# Reshaping a minibinder's interface with a Nonomuraea acetyltransferase

The target, an acetyltransferase from Nonomuraea or possibly one domain of it: MNGTQIRPIRPEDEAAFTRFLTGLSLQTQVMRFFTGLGRPSPTLVHHLMKEALIAVREGEIVGHAMAFPGGTLGADIEIGVVVADQWQGFGLGPKLIDAVLMRAWLRGAQTVGMDVLGENRRVLRMIRRTWPEARLQVSSGSVEVVAMINAAVLFAE

The starting design, a 76-residue minibinder: SEEEEAKRAIKEFIEFAKEMREEKEKGKSSGRGVRRLVRQEYRHKEARVASFKSPELRKLAEEILKRLLKIFLNIL

Backbone model:
């Protein structure tokens, strides 16, 4: 994705980030959050801004990634990633994942967890390709995933 | 101080969980989704409290956050 910059979110990005979240389709919101968000409140917006990375293109936010301590199946961190509907399918999701995992690995994380709706076939296929040895466990309509962070792959340019 | 930071973390968690309950009650968000968001906020607050130098304050704040999580998950 030429012309796209990935960087940490800053407080002054709040308005642009709110527009990004509001602009996601209901389906994209459900796949990321397991629920629609409607018009997200400032409280929810601030929750999602905590140590987040954003993808920026032409002054607009087009993607978001974040990590939480702990997570599914005993992982060191859990991650969430979302890309604006019109930019999906161009490889931006994997780039955001790589960026958030590199930062987590530098902070000492060795494993990453993900909790993915079972119907999110595109993300589940990406996970299978990216982490063929990941542990998967089906739980109440979602798939809990734990994978090893591969620093050699993350730092390959 | 760490005591003021603990009170702030606890207050912020309560406010977040209450807002998620309101979103669920309005029918704009599912219970599954709001519980997931509340668990994520809990982990963030727990990590903040876990870094405290005072072992007694750390233990107390962690116990309060854990109990609050259980309460909110039972009503969400």
């Amino acid at each position: 994705m030429n012309g796209t910059q990935i960087r940490p979110i800053r407080p002054e990005d709040e308005a642009a980030f709110t527009r990004f979240l509001t602009g996601l389709s209901l389906q994209t919101q459900v796949m990321r959050f397991f629920t629609g968000l409607g018009r997200p409140s400032p409280t929810l917006v601030h929750h999602l801004m905590k140590e987040a990375l954003i993808a920026v293109r032409e002054g607009e936010i087009v993607g978001h990634a974040m990590a939480f301590p702990g997570g599914t199946l005993g992982a060191d961190i859990e991650i969430g990633v979302v890309v604006a509907d019109q930019w999906q399918g161009f490889g931006l999701g994997p780039k955001l994942i790589d960026a958030v995992l590199m930062r987590a690995w530098l902070r000492g994380a060795q494993t990453v967890g993900m909790d993915v709706l079972g119907e999110n076939r595109r993300v589940l296929r990406m996970i299978r390709r990216t982490w063929p040895e990941a542990r998967l466990q089906v739980s109440s309509g979602s798939v809990e995933v734990v994978a090893m962070i591969n620093a050699a792959v993350l730092f390959a340019e | 101080s760490e005591e003021e930071e603990a009170k702030r973390a606890i207050k912020e968690f309560i406010e977040f969980a209450k807002e998620m309950r309101e979103e669920k009650e309005k029918g704009k968000s599912s219970g599954r989704g709001v519980r997931r968001l509340v668990r994520q906020e809990y982990r963030h607050k727990e990590a903040r409290v876990a870094s405290f130098k005072s072992p007694e304050l750390r233990k107390l704040a962690e116990e309060i956050l854990k109990r609050l999580l259980k309460i909110f998950l039972n009503i969400l």

The target site has a hydrophobic core of Phe33, Phe34, Leu44 and Phe68, with Arg32, His47, Lys50 and Glu78 supplying polar and charged groups. The binder's first helix lies against target Thr43, Leu44 and His47. A connecting loop hydrogen-bonds to the target between Phe34 and Gly36, and the second helix runs across the site from target Phe34 to Pro69.

All structures and binding effects described here are computed, not measured. Each step makes one or two changes to the running best, which at first is the starting design, and is compared with it.

## The second helix and its neighbours

Step 1 is Q40N, and the prediction is a much worse binder. Binder Gln40, in the middle of the second helix, rests against target Phe68. With asparagine there, the binder cannot be placed reliably on the target. Asparagine keeps the amide but is one methylene shorter, which suggests that reach matters here.

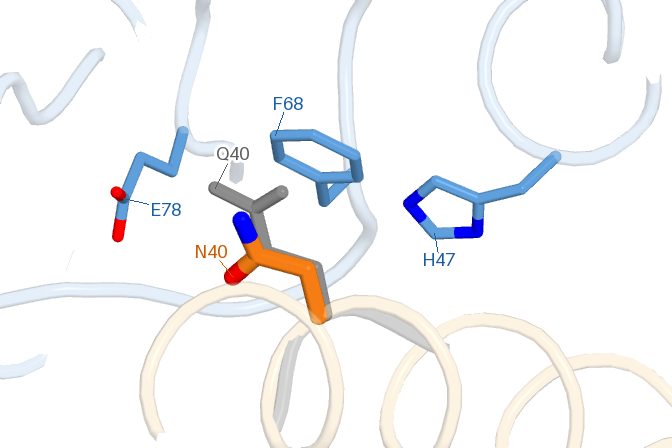
Q40N beside target His47, Phe68 and Glu78, with the old side chain in gray, the new one in orange and target residues in blue. The close-ups each come from a single predicted structure, whose polar contacts are dashed; a bond that most other predictions lack is treated as absent in the text.

In step 2, G33M/H44Q is predicted to leave the binder far weaker. Binder Gly33 grazes target Phe33, Phe34 and Thr35, while binder His44 leans on target Lys50. The variant has no dependable binding arrangement. Methionine may crowd a spot where glycine lets the helix approach closely, but the loss cannot be assigned to either change alone.

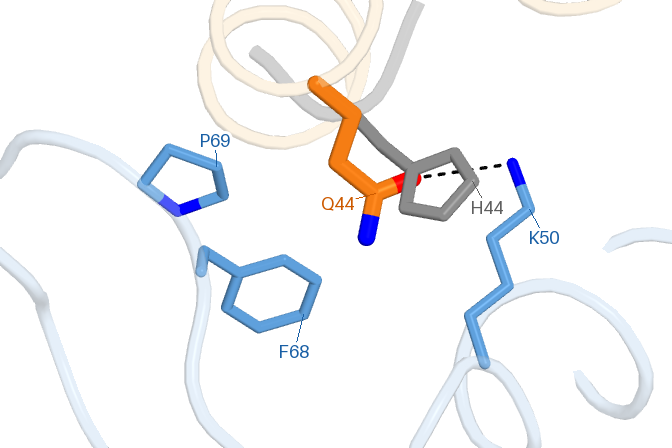
H44Q with target Lys50, Phe68 and Pro69.

If the M20I/L37S variant of step 3 is tested, it is expected to come out far behind the running best. Both positions face target Leu44: binder Met20 brushes it from the first helix, and binder Leu37 packs against it from the second. The variant's position on the target is uncertain. Small, polar serine is plausibly a poor substitute in a leucine-to-leucine contact, though M20I may contribute.

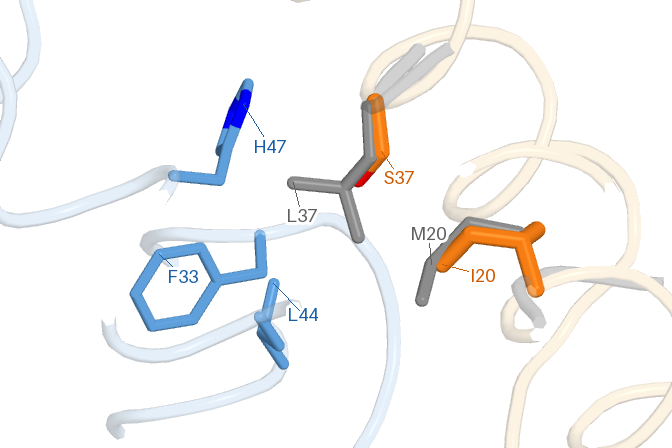
L37S and M20I, overlaid on the earlier design's pose, with target Phe33, Leu44 and His47.

When step 4 introduces S29G/R36Q, predicted binding declines sharply. Binder Ser29 hydrogen-bonds to the backbone of target Gly36. Binder Arg36 lies against target Phe34 and bonds to the backbone of target Arg32, despite that residue's positive charge. No convincing complex emerges for the variant. Glycine removes a hydroxyl and may loosen the loop, while glutamine has less reach than arginine, so either could be responsible.

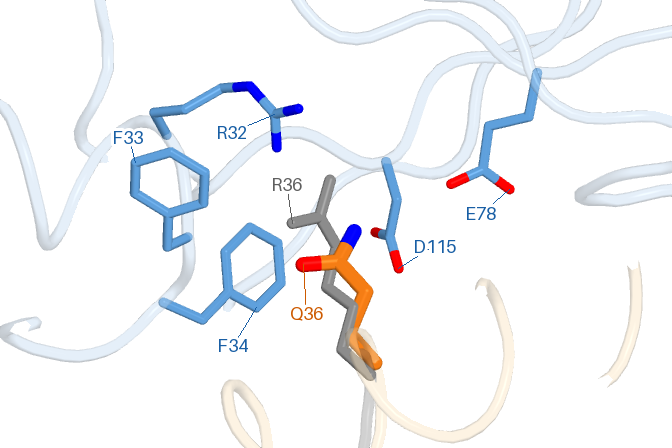
R36Q among target Arg32, Phe33, Phe34, Glu78 and Asp115.

Step 5 puts K18R/Q40E in the binder: by prediction, likely on par with the running best. Binder position 18 makes no lasting target contact with either side chain. Binder Glu40 keeps the packing against target Phe68, gains a salt bridge to target Arg32, and both touches and hydrogen-bonds to target His47.

Elsewhere, binder Arg36 picks up target Phe33 and the Asp115 backbone, and binder Arg43 meets target Phe68. However, binder Phe16 loses target Leu44, and binder Arg32 loses its hydrogen bond to target Ser142. Gains and losses may cancel, and the starting design remains the running best.

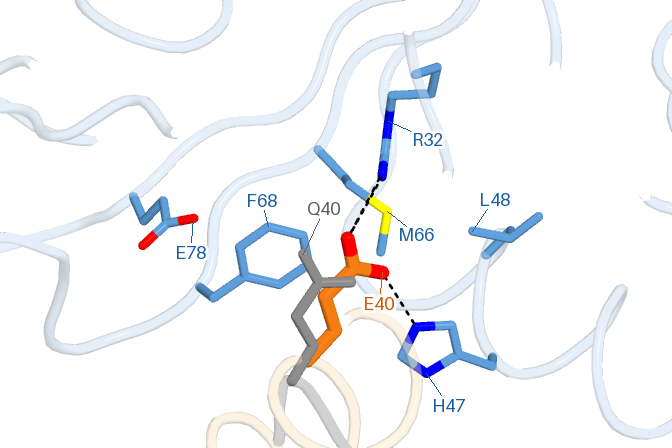
Q40E with surrounding target residues, including Arg32, His47 and Phe68.

## Where the two helices meet the target

Step 6 assesses E19W/R36Y, whose computed binding is weaker than that of the running best. Binder Glu19 hydrogen-bonds to target Ser41 and Thr43, and binder Arg36 to the target Arg32 backbone. The variant settles into no clear pose. Bulky rings probably struggle to reproduce the bonds of these flexible, charged side chains, although the two effects are not separated.

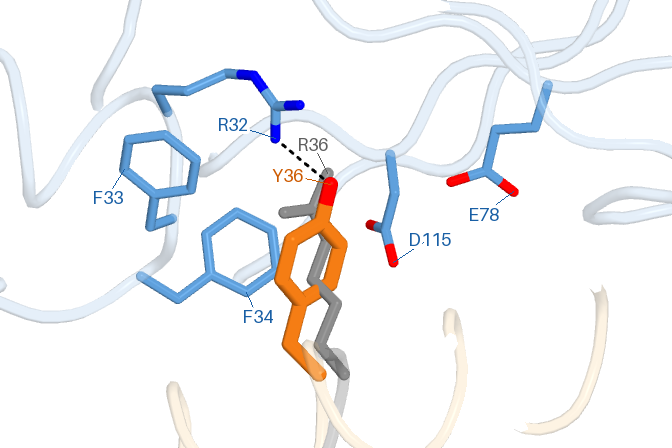
R36Y near target Arg32, Phe33, Phe34, Glu78 and Asp115.

Step 7 is F16M, modelled as probably a worse binder. The ring of binder Phe16 covers target Thr43, Leu44 and His47, whereas the methionine variant cannot be positioned with confidence. Both side chains are hydrophobic, so this patch seems to prefer the broad, rigid shape of the ring.

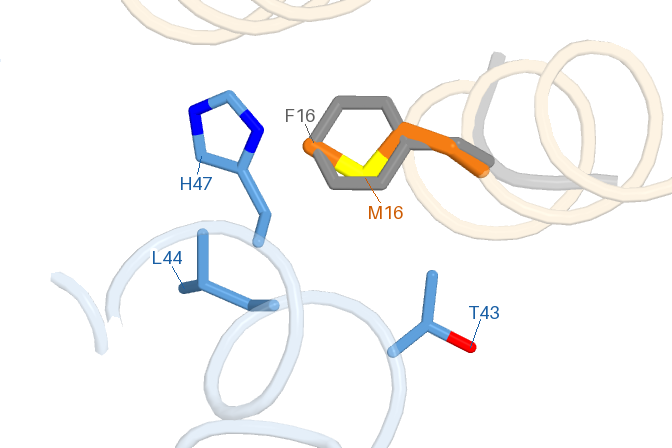
F16M facing target Thr43, Leu44 and His47.

## Along the target from Leu44 to Lys50

In step 8, Q40L/K45A leaves the binder much weaker in prediction. Binder Gln40 contacts target Phe68, and binder Lys45 sits close to the like charge of target Lys50. The variant yields no trustworthy contacts to compare. Leucine could suit a phenyl ring, but it offers no polar partner to nearby target Arg32 and His47, which may be the cost. The pair does not reveal what K45A does alone.

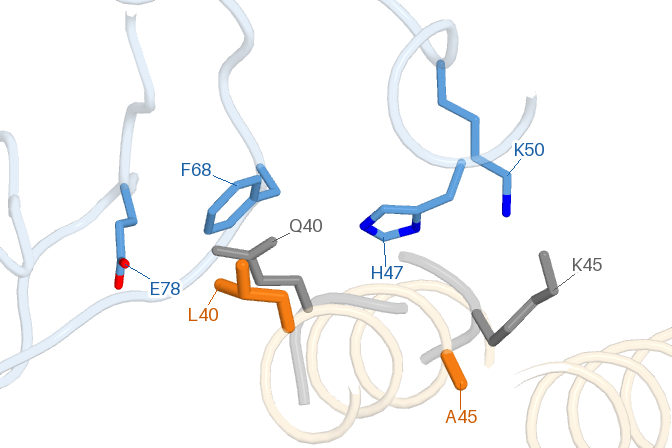
Q40L and K45A with target His47, Lys50, Phe68 and Glu78.

If K45M, step 9, is tested, it is expected to finish ahead of the running best. Binder Lys45 holds a positive charge beside target Lys50, while the neutral Met45 only skims that residue. With so little new contact, relief of charge repulsion is the likeliest explanation. K45M is carried forward in the new running best.

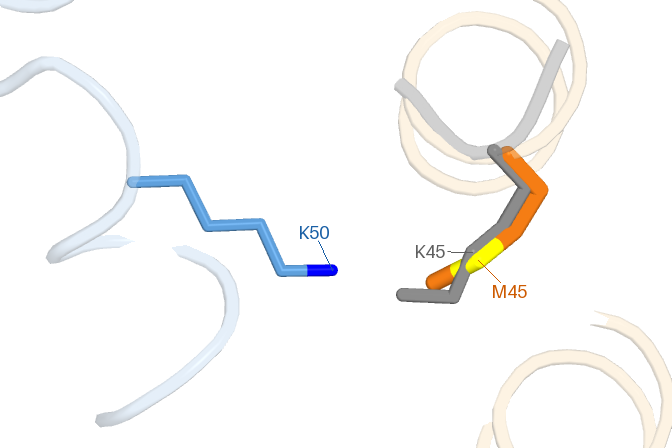
K45M next to target Lys50.

When L37V enters the running best in step 10, modelled binding falls steeply. Binder Leu37 presses against target Leu44, and with valine no reliable pose remains. Valine is still hydrophobic, but it is shorter and branches next to the backbone, a shape that may fit both this contact and the helix poorly.

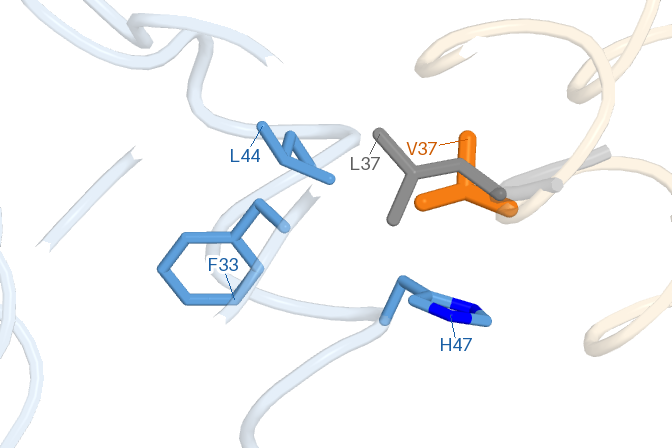
L37V with target Phe33, Leu44 and His47.

## The connecting loop and the centre of the site

Step 11 puts S29H/Q40E in the binder: a predicted improvement on the running best. Binder His29 preserves serine's hydrogen bond to the target Gly36 backbone and adds packing against target Leu37. Binder Glu40 stays on target Phe68 and again gains a salt bridge to target Arg32 and a hydrogen bond to target His47.

Nearby, binder Lys28 now bonds to the backbone of target Arg39. Binder Arg36 gains target Phe33 and trades a salt bridge with target Asp115 for a backbone hydrogen bond, while binder Arg32 loses its bond to the target Ser140 backbone. Since Q40E is part of a neutral pair in step 5, His29 may make the difference, but the background has changed too and neither change is isolated. Both join K45M in the running best.

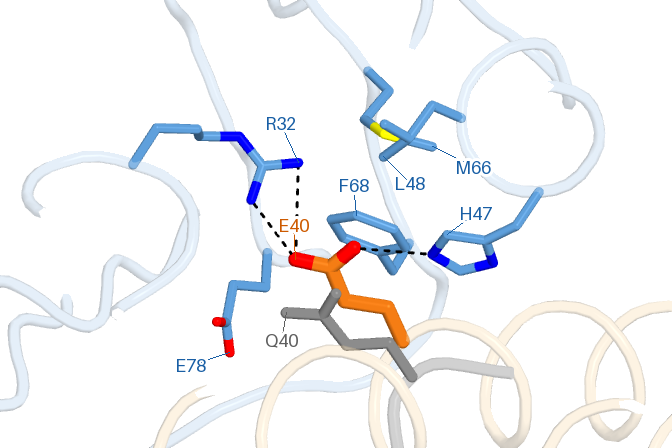
Q40E amid target Arg32, His47, Leu48, Met66, Phe68 and Glu78.

Step 12 examines L37E/E40L, and its predicted binding is far weaker than that of the running best. Binder Leu37, the hydrophobic partner of target Leu44, becomes charged, and binder Glu40 gives up the carboxylate that engages target Arg32 and His47. No well-defined complex results. The swap preserves overall composition but probably mismatches the chemistry at one or both positions.

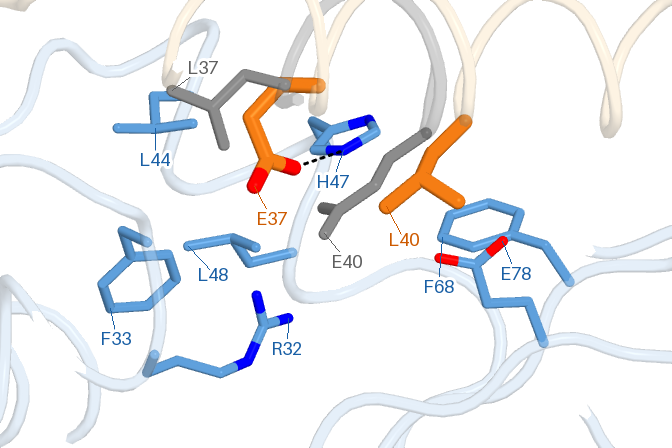
E40L and L37E with target residues including Arg32, Leu44, His47 and Phe68.

Step 13 is G33Q/R36W, computed to be a much worse binder. Binder Gly33 and Arg36 both face target Phe33 and Phe34, and Arg36 also bonds to the backbones of target Arg32 and Asp115. How the variant would sit is unresolved. Added bulk on successive helical turns may hold the helix away from the two target rings.

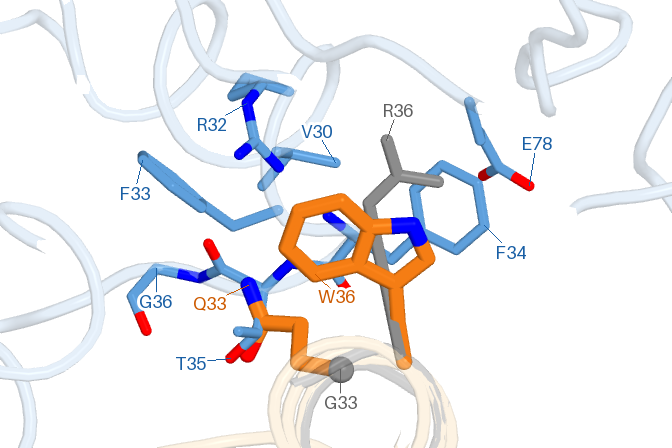
R36W and G33Q, overlaid on the earlier design's pose, near target Arg32, Phe33, Phe34 and Thr35.

## The patch around target Thr43 and Leu44

In step 14, L37A/M45F is expected to leave the binder weaker. Binder Ala37 only brushes target Leu44 and His47, and binder Phe45 touches target Lys50 as lightly as methionine does. Other contacts shift: binder Met20 meets target Thr43, binder Glu40 packs against target His47, and binder Glu23 replaces Glu19 in bonding to target Ser41.

Lost leucine packing is a plausible cause, though it is not isolated here. The contacts do not explain why this variant suffers less than L37V.

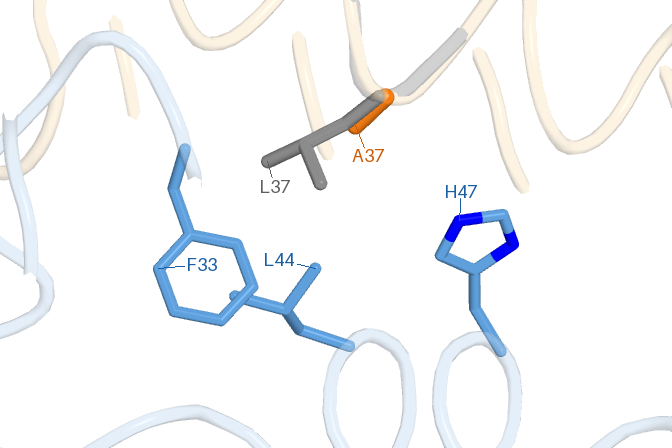
L37A opposite target Phe33, Leu44 and His47.

If step 15's F16Y is tested, the prediction is that it trails the running best. Binder Tyr16 keeps phenylalanine's contacts with target Thr43 and His47 but loses target Leu44. Accommodating the hydroxyl may shift the ring. Together with F16M, this suggests a preference for a side chain that is both aromatic and nonpolar.

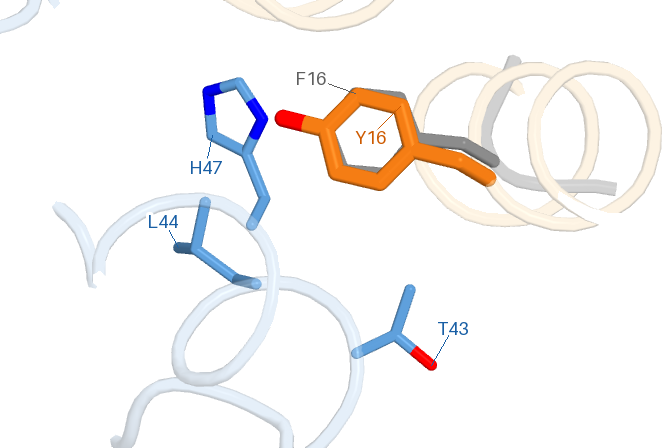
F16Y against target Thr43, Leu44 and His47.

## The target's aromatic flanks, Phe34 and Phe68

When step 16 introduces G33R/R43E, computed binding drops heavily. Binder Arg43 lies on target Phe68 and Gly71 and forms a salt bridge with target Glu78. The variant has no credible pose, but glutamate would presumably repel Glu78. Arginine might also crowd the target residues beside binder Gly33, so either change could account for the loss.

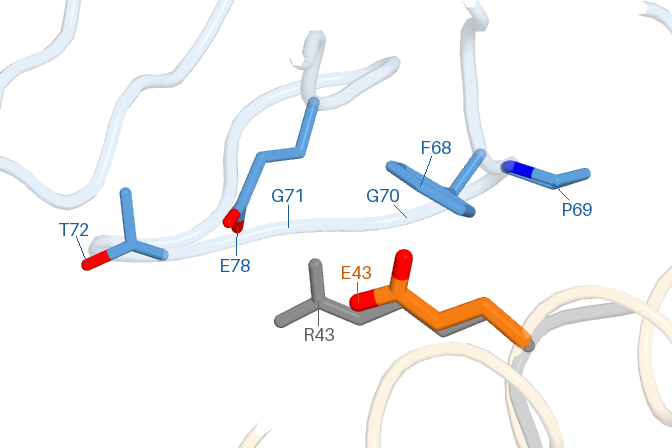
R43E, overlaid on the earlier design's pose, with target Phe68 through Thr72 and Glu78.

Step 17 puts R36K/H44L in the binder: by prediction, likely a far better binder than the running best. Binder Lys36 still packs against target Phe33 and Phe34 and remains near the charge of target Arg32, but it lacks arginine's bonds to the target Arg32 and Asp115 backbones. Binder Leu44 contacts target Lys50 and Phe68, as His44 does before the change.

Binder Arg32 regains its bond to the target Ser140 backbone, and binder Met45 settles against target Lys50, although binder Arg48 now brings a like charge near that lysine. Leucine may suit the target's phenyl ring and the hydrocarbon part of its lysine better than histidine does. Still, the contacts do not explain so large a gain, and neither change can claim it alone. Both are kept.

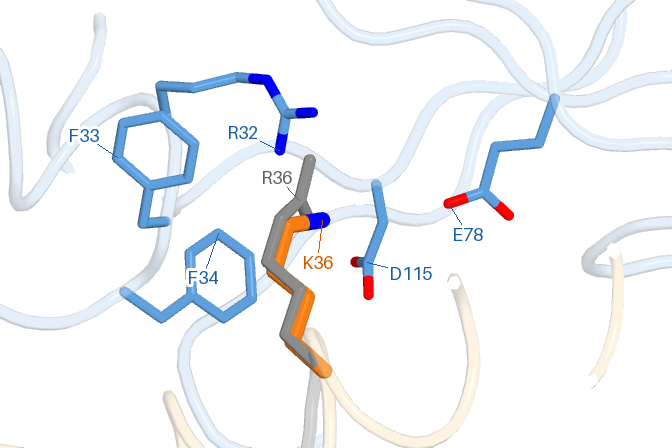
R36K beside target Arg32, Phe33, Phe34, Glu78 and Asp115.

## The interface as a whole

The overall best design carries S29H/R36K/Q40E/H44L/K45M. It is predicted to bind far better than the starting design, with a confidently modelled interface.

Its sequence: SEEEEAKRAIKEFIEFAKEMREEKEKGKHSGRGVRKLVREEYRLMEARVASFKSPELRKLAEEILKRLLKIFLNIL

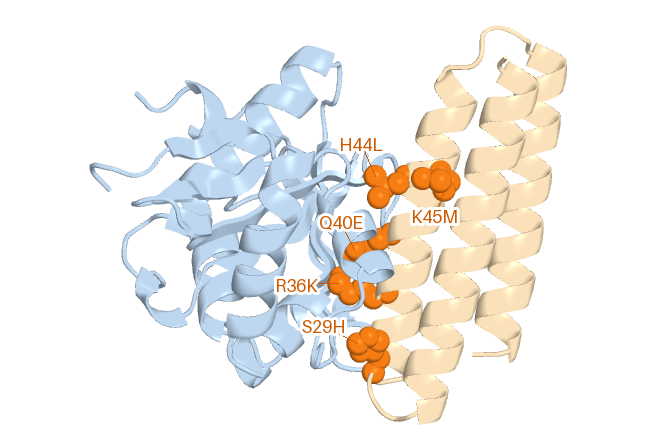
The final complex, with the target in pale blue, the binder in pale orange and side chains that differ from the start as orange spheres.

The predictions favor two hydrophobic anchors on the binder: phenylalanine at 16, over target Thr43, Leu44 and His47, and leucine at 37, against target Leu44. Even similar side chains fare worse. Position 40 appears to need a long polar side chain, with glutamate able to engage target Arg32, His47 and Phe68 together. At 45, beside target Lys50, neutral methionine is preferred to lysine. Binder His29 with Glu40, and Lys36 with Leu44, are favored as pairs.

Around this core, the best model matches the target's polar groups. Binder Glu12 and Glu41 pair with target Lys50, binder Arg43 with target Glu78, and binder Glu19 with target Ser41 and Thr43, while the connecting loop hydrogen-bonds to the target backbone.

The predictions most directly discourage methionine or tyrosine at binder position 16, valine at 37 and asparagine at 40. With less certainty, because these changes come in pairs, they also discourage enlarging Gly33, placing aromatic rings at 36, making 37 small or polar, putting leucine at 40 and reversing the charge at 43.